Sequential substitutions in a nanobody directed at a phage glutaredoxin-related protein

The target was a glutaredoxin-related protein from an unclassified member of the Caudoviricetes, the tailed bacteriophages; the sequence used may represent one domain of it. The binder was a nanobody of 114 residues. Both chains were numbered sequentially, so the nanobody positions do not follow an antibody numbering scheme.

Target sequence: MFKIYGRNGCSSCVQAKALLESKGIPLEYLSIGKDYDLQKFMSFNPSHKTFPLITRVVEGVEKYVGGLTELKEILK

Starting nanobody sequence: QVQLVESGGGLVQAGGSLRLSCAASGSISIDNIIGWYRQAPGKQRELVAAIVGDGLTYYADSVKGRFTLSRDNAKNTVYLQMNSLKPEDTAVYYCNVELDREYWGQGTQVTVSS

This is the structural model for those sequences.
Amino acid sequence: MFKIYGRNGCSSCVQAKALLESKGIPLEYLSIGKDYDLQKFMSFNPSHKTFPLITRVVEGVEKYVGGLTELKEILK
Amino acid sequence: QVQLVESGGGLVQAGGSLRLSCAASGSISIDNIIGWYRQAPGKQRELVAAIVGDGLTYYADSVKGRFTLSRDNAKNTVYLQMNSLKPEDTAVYYCNVELDREYWGQGTQVTVSS
Repeated sequence: MFKIYGRNGCSSCVQAKALLESKGIPLEYLSIGKDYDLQKFMSFNPSHKTFPLITRVVEGVEKYVGGLTELKEILK
Repeated sequence: QVQLVESGGGLVQAGGSLRLSCAASGSISIDNIIGWYRQAPGKQRELVAAIVGDGLTYYADSVKGRFTLSRDNAKNTVYLQMNSLKPEDTAVYYCNVELDREYWGQGTQVTVSS
């Protein structure tokens, strides 16, 4: 299961969501300011400052994946 | 193309305050994350604070409670208010935004004397 940490007006966030949906992969889409804050966003990787930020839940543990580019690489 | 210009650095006594400015030119959205980083001599650059939107902020533990971010959307400028400064805050401070690539300012020196 993947989590997409996104924002309003983010085309790459929409693309990430659509990519996972097209492959039938479970996902949770989260909106900054509504579902999480910037503190949470930065806690995964302080160098990651673009939307989306994507994580994967494995055995109950949330692991950092990256952005849309990194998601595409995982799903090849 | 985006340009970031920092200003407001200088020499200040420990316990003092400084206000840094990051003026942005070019196509930057309020929804882009603007970060402040600092780098002391011989150390890695570290994220100090970040802001997105109208007040969604992040602060590193080392500056929390002493540093405050704000922005003036009409001027496309982000401010870093630094209070209760310590010698350990001495560094070059950079602002940064990531769009199609990372954009950095030239940096502004902050020196905190004992």

All structures and binding effects described here were computed with a model; none was measured.

The site on the target combined a helical, largely nonpolar surface (Leu38, Gln39, Phe41 and Met42) with loops contributing Arg7, Ile32, Gly33 and the stretch from Pro46 to Phe51. In the starting model, the binder's Ile33 (CDR1) lay against the target's Leu38, Phe41, Lys49 and Phe51. Three CDR2 residues covered neighbouring ground: Val52 met Leu38, Leu56 met Ile32 and Gly33, and Tyr58 met Leu38, Gln39 and Met42. Charge pairing came from the binder's Asp31 with the target's Arg7, and from Glu102 (CDR3) with Lys49. The binder's Tyr37 and Asn96 also hydrogen-bonded to Lys49, and Glu98 packed against Thr50. Each variant below was compared with the parent sequence, meaning the best design up to that point.

1. The first substitution placed tyrosine at Ile51 in CDR2, and its annotation was a prediction of strongly reduced affinity. In the parent sequence, Ile51 made only marginal contact with the target's Leu38. The tyrosine variant could not be placed on the target with confidence. The larger, more polar side chain was possibly poorly accommodated here. The parent sequence was unchanged.

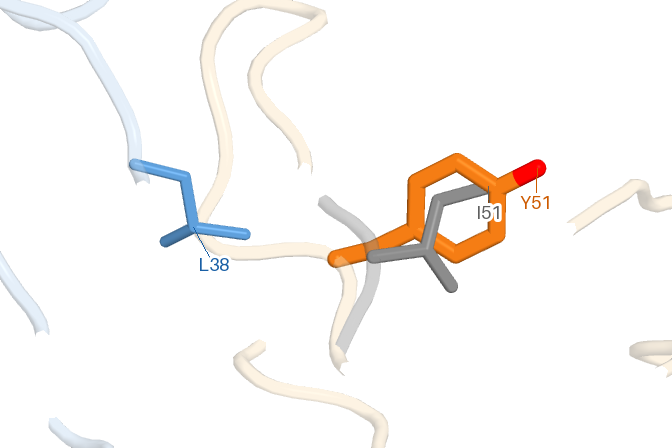
Close-up of tyrosine (orange) in place of Ile51 (gray), laid onto the earlier design's pose, with the target's Leu38 in blue. The close-ups each come from a single predicted structure, whose polar contacts are dashed; only those that persist from model to model count as bonds in the text.

2. With methionine in place of Leu56 in CDR2, the variant's predicted engagement with the target remained about steady. Leu56 had packed against the target's Ile32 and Gly33; methionine kept the contact with Ile32 but not that with Gly33. Both side chains are flexible and nonpolar, which may be why the exchange cost little. The parent sequence retained Leu56.

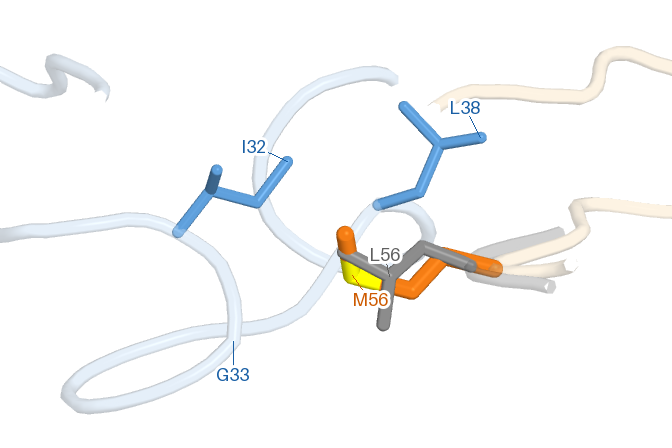
Close-up of methionine in place of Leu56, with the target's Ile32, Gly33 and Leu38.

3. The next change was aspartate in place of Ile33 in CDR1; its predicted effect on the binder's hold on the target was a much looser one. Ile33 had rested against the target's Leu38, Phe41, Lys49 and Phe51, a mostly nonpolar setting. The aspartate variant gave no reliable placement. A charged side chain was probably unfavourable among these residues, despite the nearby lysine. Ile33 was kept.

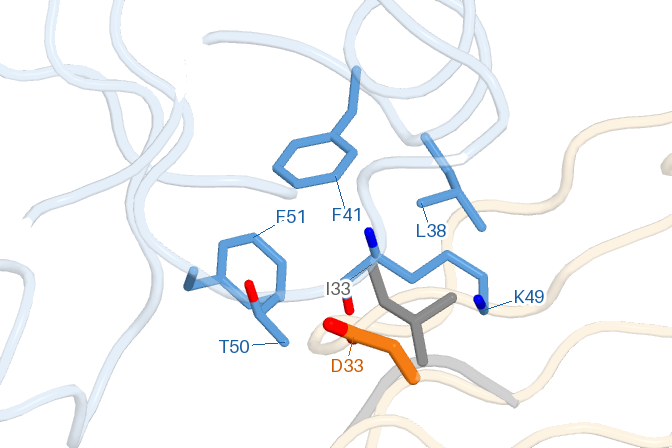
Close-up of aspartate in place of Ile33, laid onto the earlier design's pose, with the target's Leu38, Phe41, Lys49, Thr50 and Phe51.

4. The variant with glutamate in place of Ile33 behaved, by prediction, as a compromised binder, plainly weaker than the parent sequence. The same contacts with the target's Leu38, Phe41, Lys49 and Phe51 were at stake, and again the model settled on no dependable arrangement. The extra length of glutamate did not rescue the position, consistent with a preference for a nonpolar side chain. Ile33 was again kept.

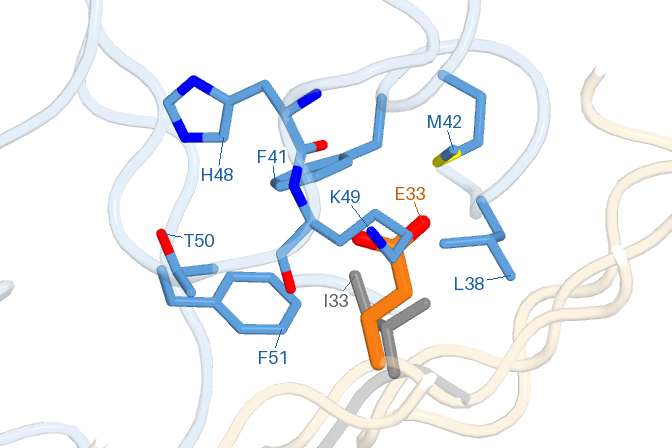
Close-up of glutamate in place of Ile33, laid onto the earlier design's pose, with the target's Leu38, Phe41, Met42, His48, Lys49, Thr50 and Phe51.

5. Alanine in place of Tyr58 in CDR2 seemed to enhance predicted affinity by a large margin. Despite its small size, alanine still packed against the target's Leu38, Gln39 and Met42, as tyrosine had. Elsewhere in the binder, Ala50 now packed on Met42, and the backbone of Tyr59 hydrogen-bonded to Gln39. The smaller side chain may have allowed this part of CDR2 to settle closer to the helix. The substitution was carried into the parent sequence.

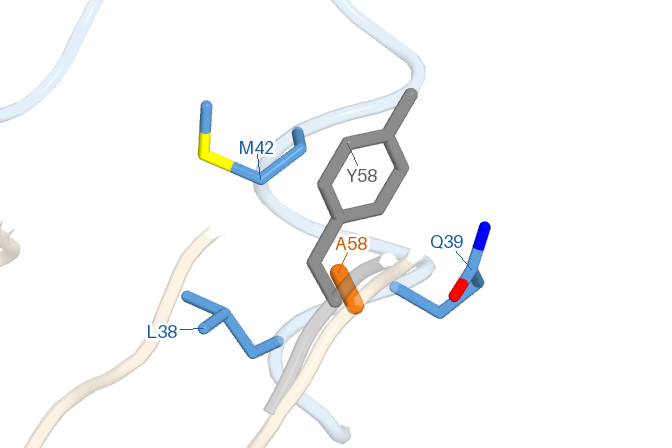
Close-up of alanine in place of Tyr58, with the target's Leu38, Gln39 and Met42.

6. Tyrosine was then placed at Val52 in CDR2, and against the parent sequence this variant was predicted to bind more tightly. Val52 had reached only the target's Leu38. Tyrosine packed against Leu38 and also Arg7, Ile32 and Phe51, linking the helix to the loops. Its larger aromatic surface plausibly accounted for the gain. The new parent sequence therefore carried Ala58 and Tyr52.

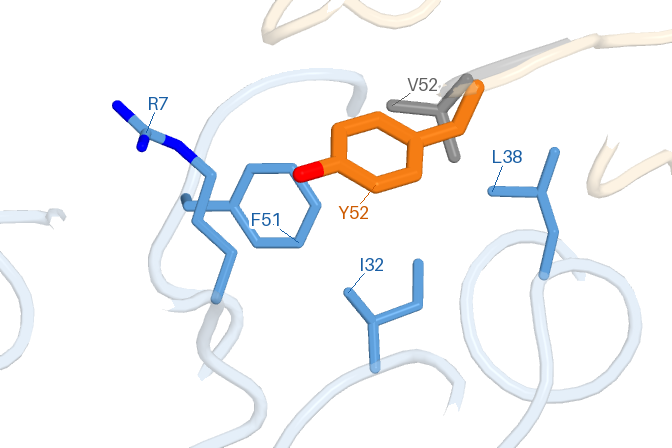
Close-up of tyrosine in place of Val52, with the target's Arg7, Ile32, Leu38 and Phe51.

7. For methionine in place of Thr57 in CDR2, the annotation was again a prediction, here of greatly reduced affinity. Thr57 had made only slight contact with the target's Leu38 and Gln39, and the methionine variant had no trustworthy placement. The longer side chain may have been difficult to accommodate, although the contacts themselves do not establish this. Thr57 was kept.

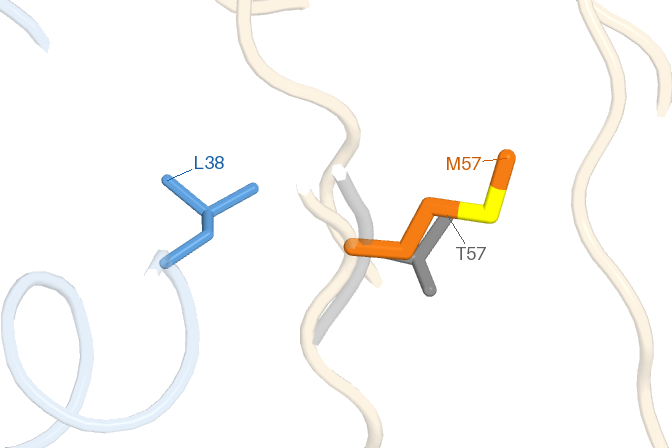
Close-up of methionine in place of Thr57, laid onto the earlier design's pose, with the target's Leu38.

8. With tryptophan in place of Tyr52, the variant's engagement with the target was predicted to fade severely. Tyr52 had packed against the target's Arg7, Ile32, Leu38 and Phe51; with tryptophan, the model no longer defined the interface convincingly. An aromatic ring alone was evidently not sufficient at this position. Tyr52 was kept.

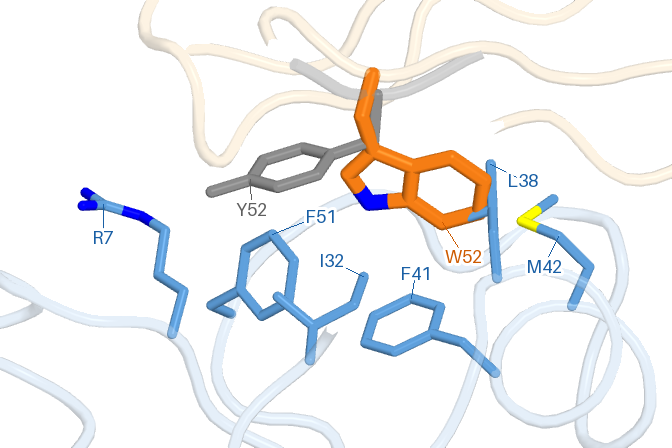
Close-up of tryptophan in place of Tyr52, laid onto the earlier design's pose, with the target's Arg7, Ile32, Leu38, Phe41, Met42 and Phe51.

9. The change to arginine in place of Gly35 in CDR1 was predicted to leave the binder's hold on the target far looser. Gly35, which has no side chain, had sat at the edge of contact with the target's Lys49. The variant's binding arrangement was uncertain. Arginine introduced both bulk and a positive charge near a lysine, and either could have been harmful. Gly35 was kept.

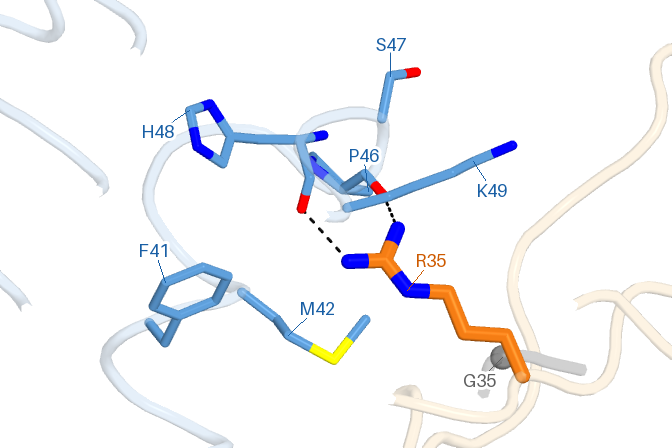
Close-up of arginine in place of Gly35, with the target's Phe41, Met42, Pro46, Ser47, His48 and Lys49.

10. The variant with histidine in place of Val97 in CDR3 behaved in the predictions as a severely compromised binder. Val97 had made only a glancing contact with the target's Lys49, and no reliable arrangement was obtained with histidine. So small a contact does not explain so large an effect; the bulkier, more polar ring may have disturbed the loop. Val97 was kept.

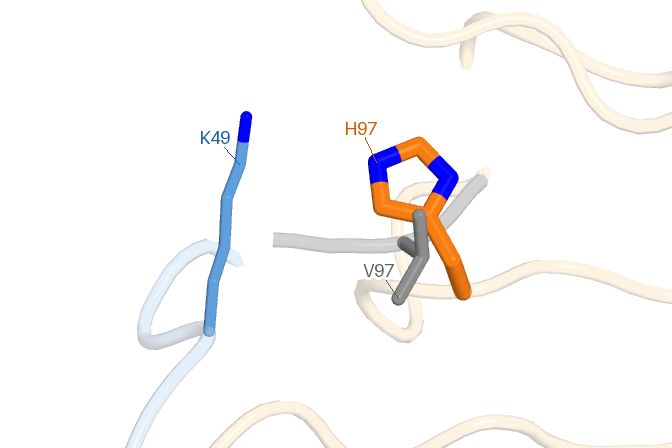
Close-up of histidine in place of Val97, with the target's Lys49.

11. Valine in place of Ala50 in CDR2 seemed to diminish predicted affinity greatly. Ala50 had packed on the target's Met42; valine touched both Met42 and Leu38, but the binder's Ala58 lost its contact with Met42. The added bulk may have pushed the neighbouring part of CDR2 away, so that one more contact brought no benefit. Ala50 was kept.

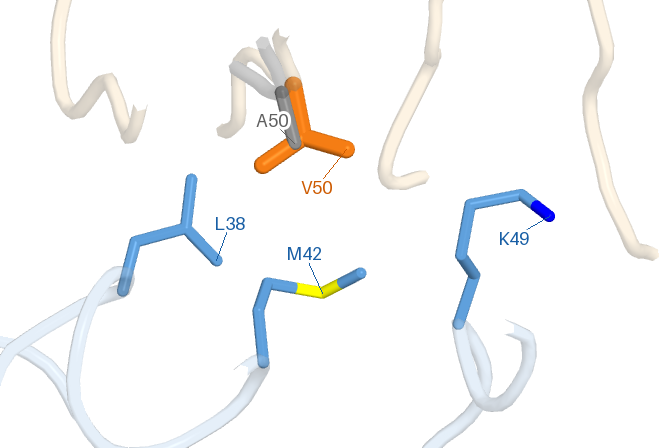
Close-up of valine in place of Ala50, with the target's Leu38, Met42 and Lys49.

12. Phenylalanine was placed at Asp31 in CDR1, and the variant and the parent sequence were predicted to bind about equally well. Asp31 had both packed against the target's Arg7 and formed a salt bridge with it. Phenylalanine kept the packing but could not keep the charge pairing. Stacking of the aromatic ring on arginine may have offset that loss. Asp31 stayed in the parent sequence.

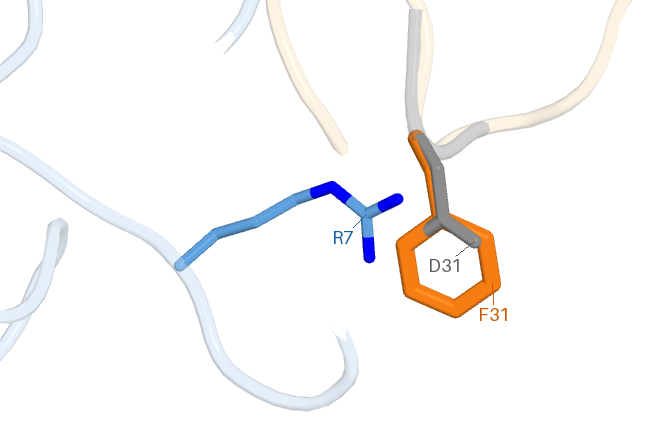
Close-up of phenylalanine in place of Asp31, with the target's Arg7.

13. For phenylalanine in place of Tyr59 in CDR2, the annotation was a predicted enhancement of affinity. The backbone hydrogen bond from this position to the target's Gln39 was retained, while the binder's Asp31 lost its salt bridge with Arg7. The listed contacts therefore do not explain the gain; removal of a polar hydroxyl may have helped. Phe59 joined Ala58 and Tyr52 in the parent sequence.

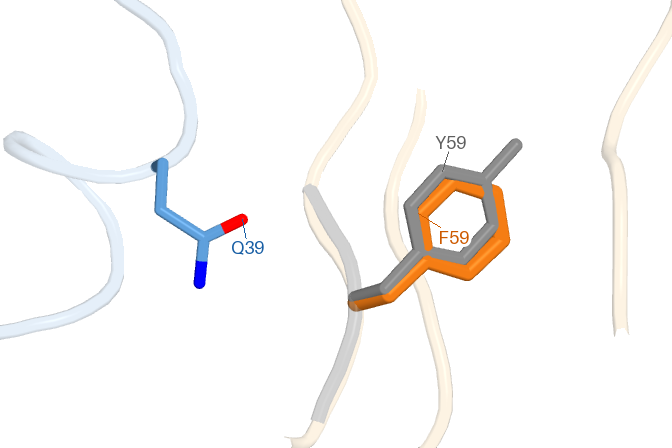
Close-up of phenylalanine in place of Tyr59, with the target's Gln39.

14. With valine in place of Glu102 in CDR3, predicted engagement with the target faded markedly. Glu102 had formed a salt bridge with the target's Lys49. Valine made no lasting contact, and the binder's Tyr37 also ceased to pack on that lysine. Loss of the negative charge opposite Lys49 was the likeliest reason. Glu102 was kept.

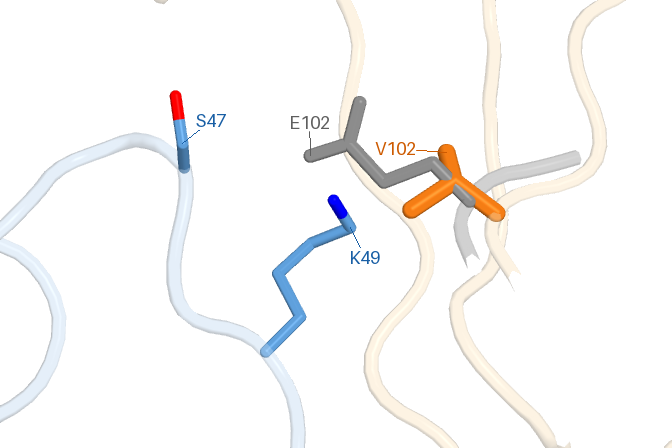
Close-up of valine in place of Glu102, with the target's Ser47 and Lys49.

15. The change to arginine in place of Tyr52 was predicted to make the binder's hold on the target much looser. Of tyrosine's contacts with Arg7, Ile32, Leu38 and Phe51, arginine kept only the packing on Ile32, and it brought a like charge close to Arg7. The binder's Asp31 regained its salt bridge with Arg7 and Leu56 reached Leu38, but Glu102 lost its salt bridge with Lys49. Charge repulsion probably contributed. Tyr52 was kept.

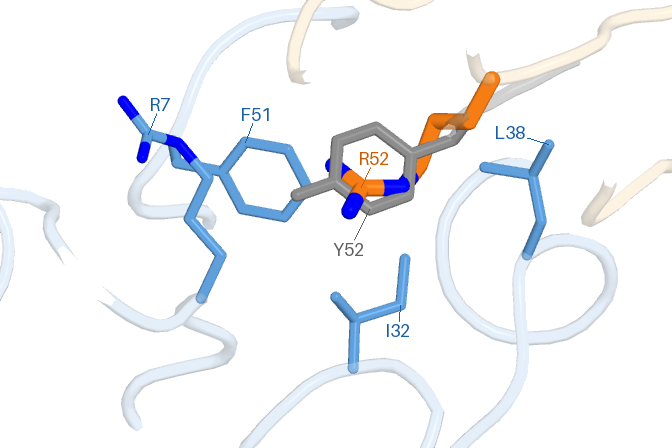
Close-up of arginine in place of Tyr52, with the target's Arg7, Ile32, Leu38 and Phe51.

16. The variant with serine in place of Leu99 in CDR3 behaved as a far weaker binder in the predictions. Leu99 had only grazed the target's Thr50, and serine made no stable contact at all. The direct contacts do not account for the size of the effect; the nonpolar leucine may have supported the loop itself. Leu99 was kept.

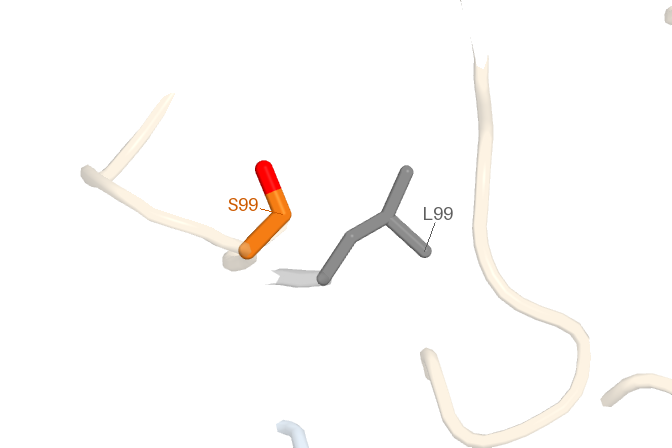
Close-up of serine in place of Leu99, where no target residue is close enough to be drawn.

17. Phenylalanine in place of Tyr52 seemed to diminish predicted affinity sharply. This substitution removed only the hydroxyl group from the side chain that had packed against the target's Arg7, Ile32, Leu38 and Phe51, yet the model reached no clear placement. The hydroxyl therefore appeared to matter, although no hydrogen bond to the target had been identified for it. Tyr52 was kept.

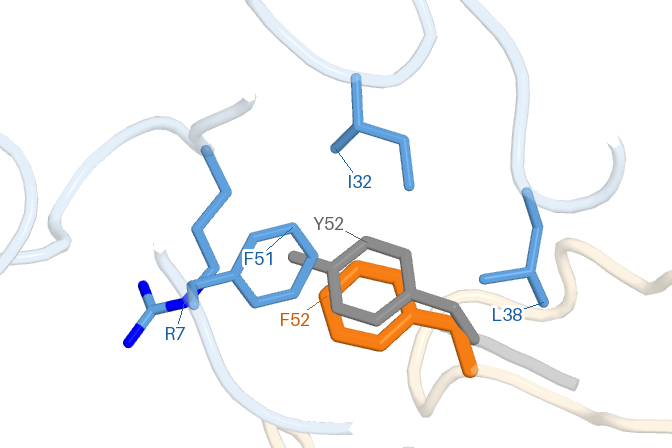
Close-up of phenylalanine in place of Tyr52, with the target's Arg7, Ile32, Leu38 and Phe51.

The best design overall was thus the parent sequence carrying tyrosine at position 52, alanine at 58 and phenylalanine at 59. It was predicted to bind far better than the starting nanobody, with a confidently modelled interface.

Final nanobody sequence: QVQLVESGGGLVQAGGSLRLSCAASGSISIDNIIGWYRQAPGKQRELVAAIYGDGLTAFADSVKGRFTLSRDNAKNTVYLQMNSLKPEDTAVYYCNVELDREYWGQGTQVTVSS

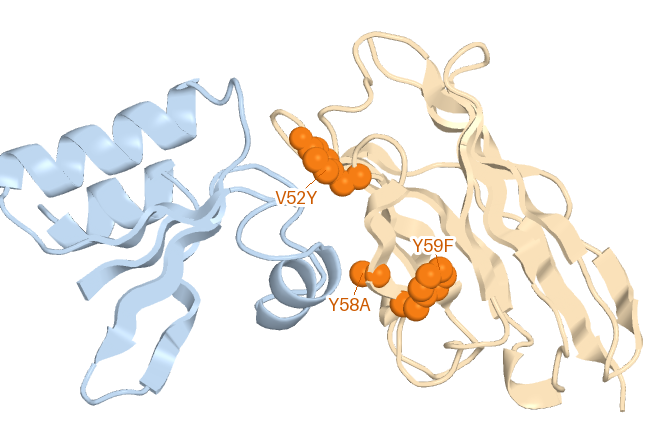
The whole final complex, with the target in pale blue, the binder in pale orange and the side chains that differ from the start as orange spheres.

Taken together, the predictions favored a binder that laid a compact, mostly nonpolar CDR2 against the target's helix and held Lys49 with polar and acidic groups. At position 58, small alanine was preferred to tyrosine beside Leu38, Gln39 and Met42, and Ala50 should not be enlarged to valine. Position 52 called for tyrosine specifically: valine was serviceable but weaker, whereas tryptophan, phenylalanine and arginine all fared far worse. Position 59 favored phenylalanine over tyrosine, for reasons the contacts leave open.

Ile33 should remain nonpolar, since neither acid was tolerated among Leu38, Phe41 and Phe51. Around Lys49, Glu102 should keep its negative charge, with support in the final model from Tyr37, Asn96 and Glu98. Opposite Arg7, aspartate and phenylalanine were about equivalent at position 31, while arginine at the nearby position 52 was unfavorable. Position 56 accepted either leucine or methionine against Ile32. Finally, light contact did not mean freedom to change: the substitutions tried at Gly35, Ile51, Thr57, Val97 and Leu99 were all predicted to be costly, and these residues are best left alone.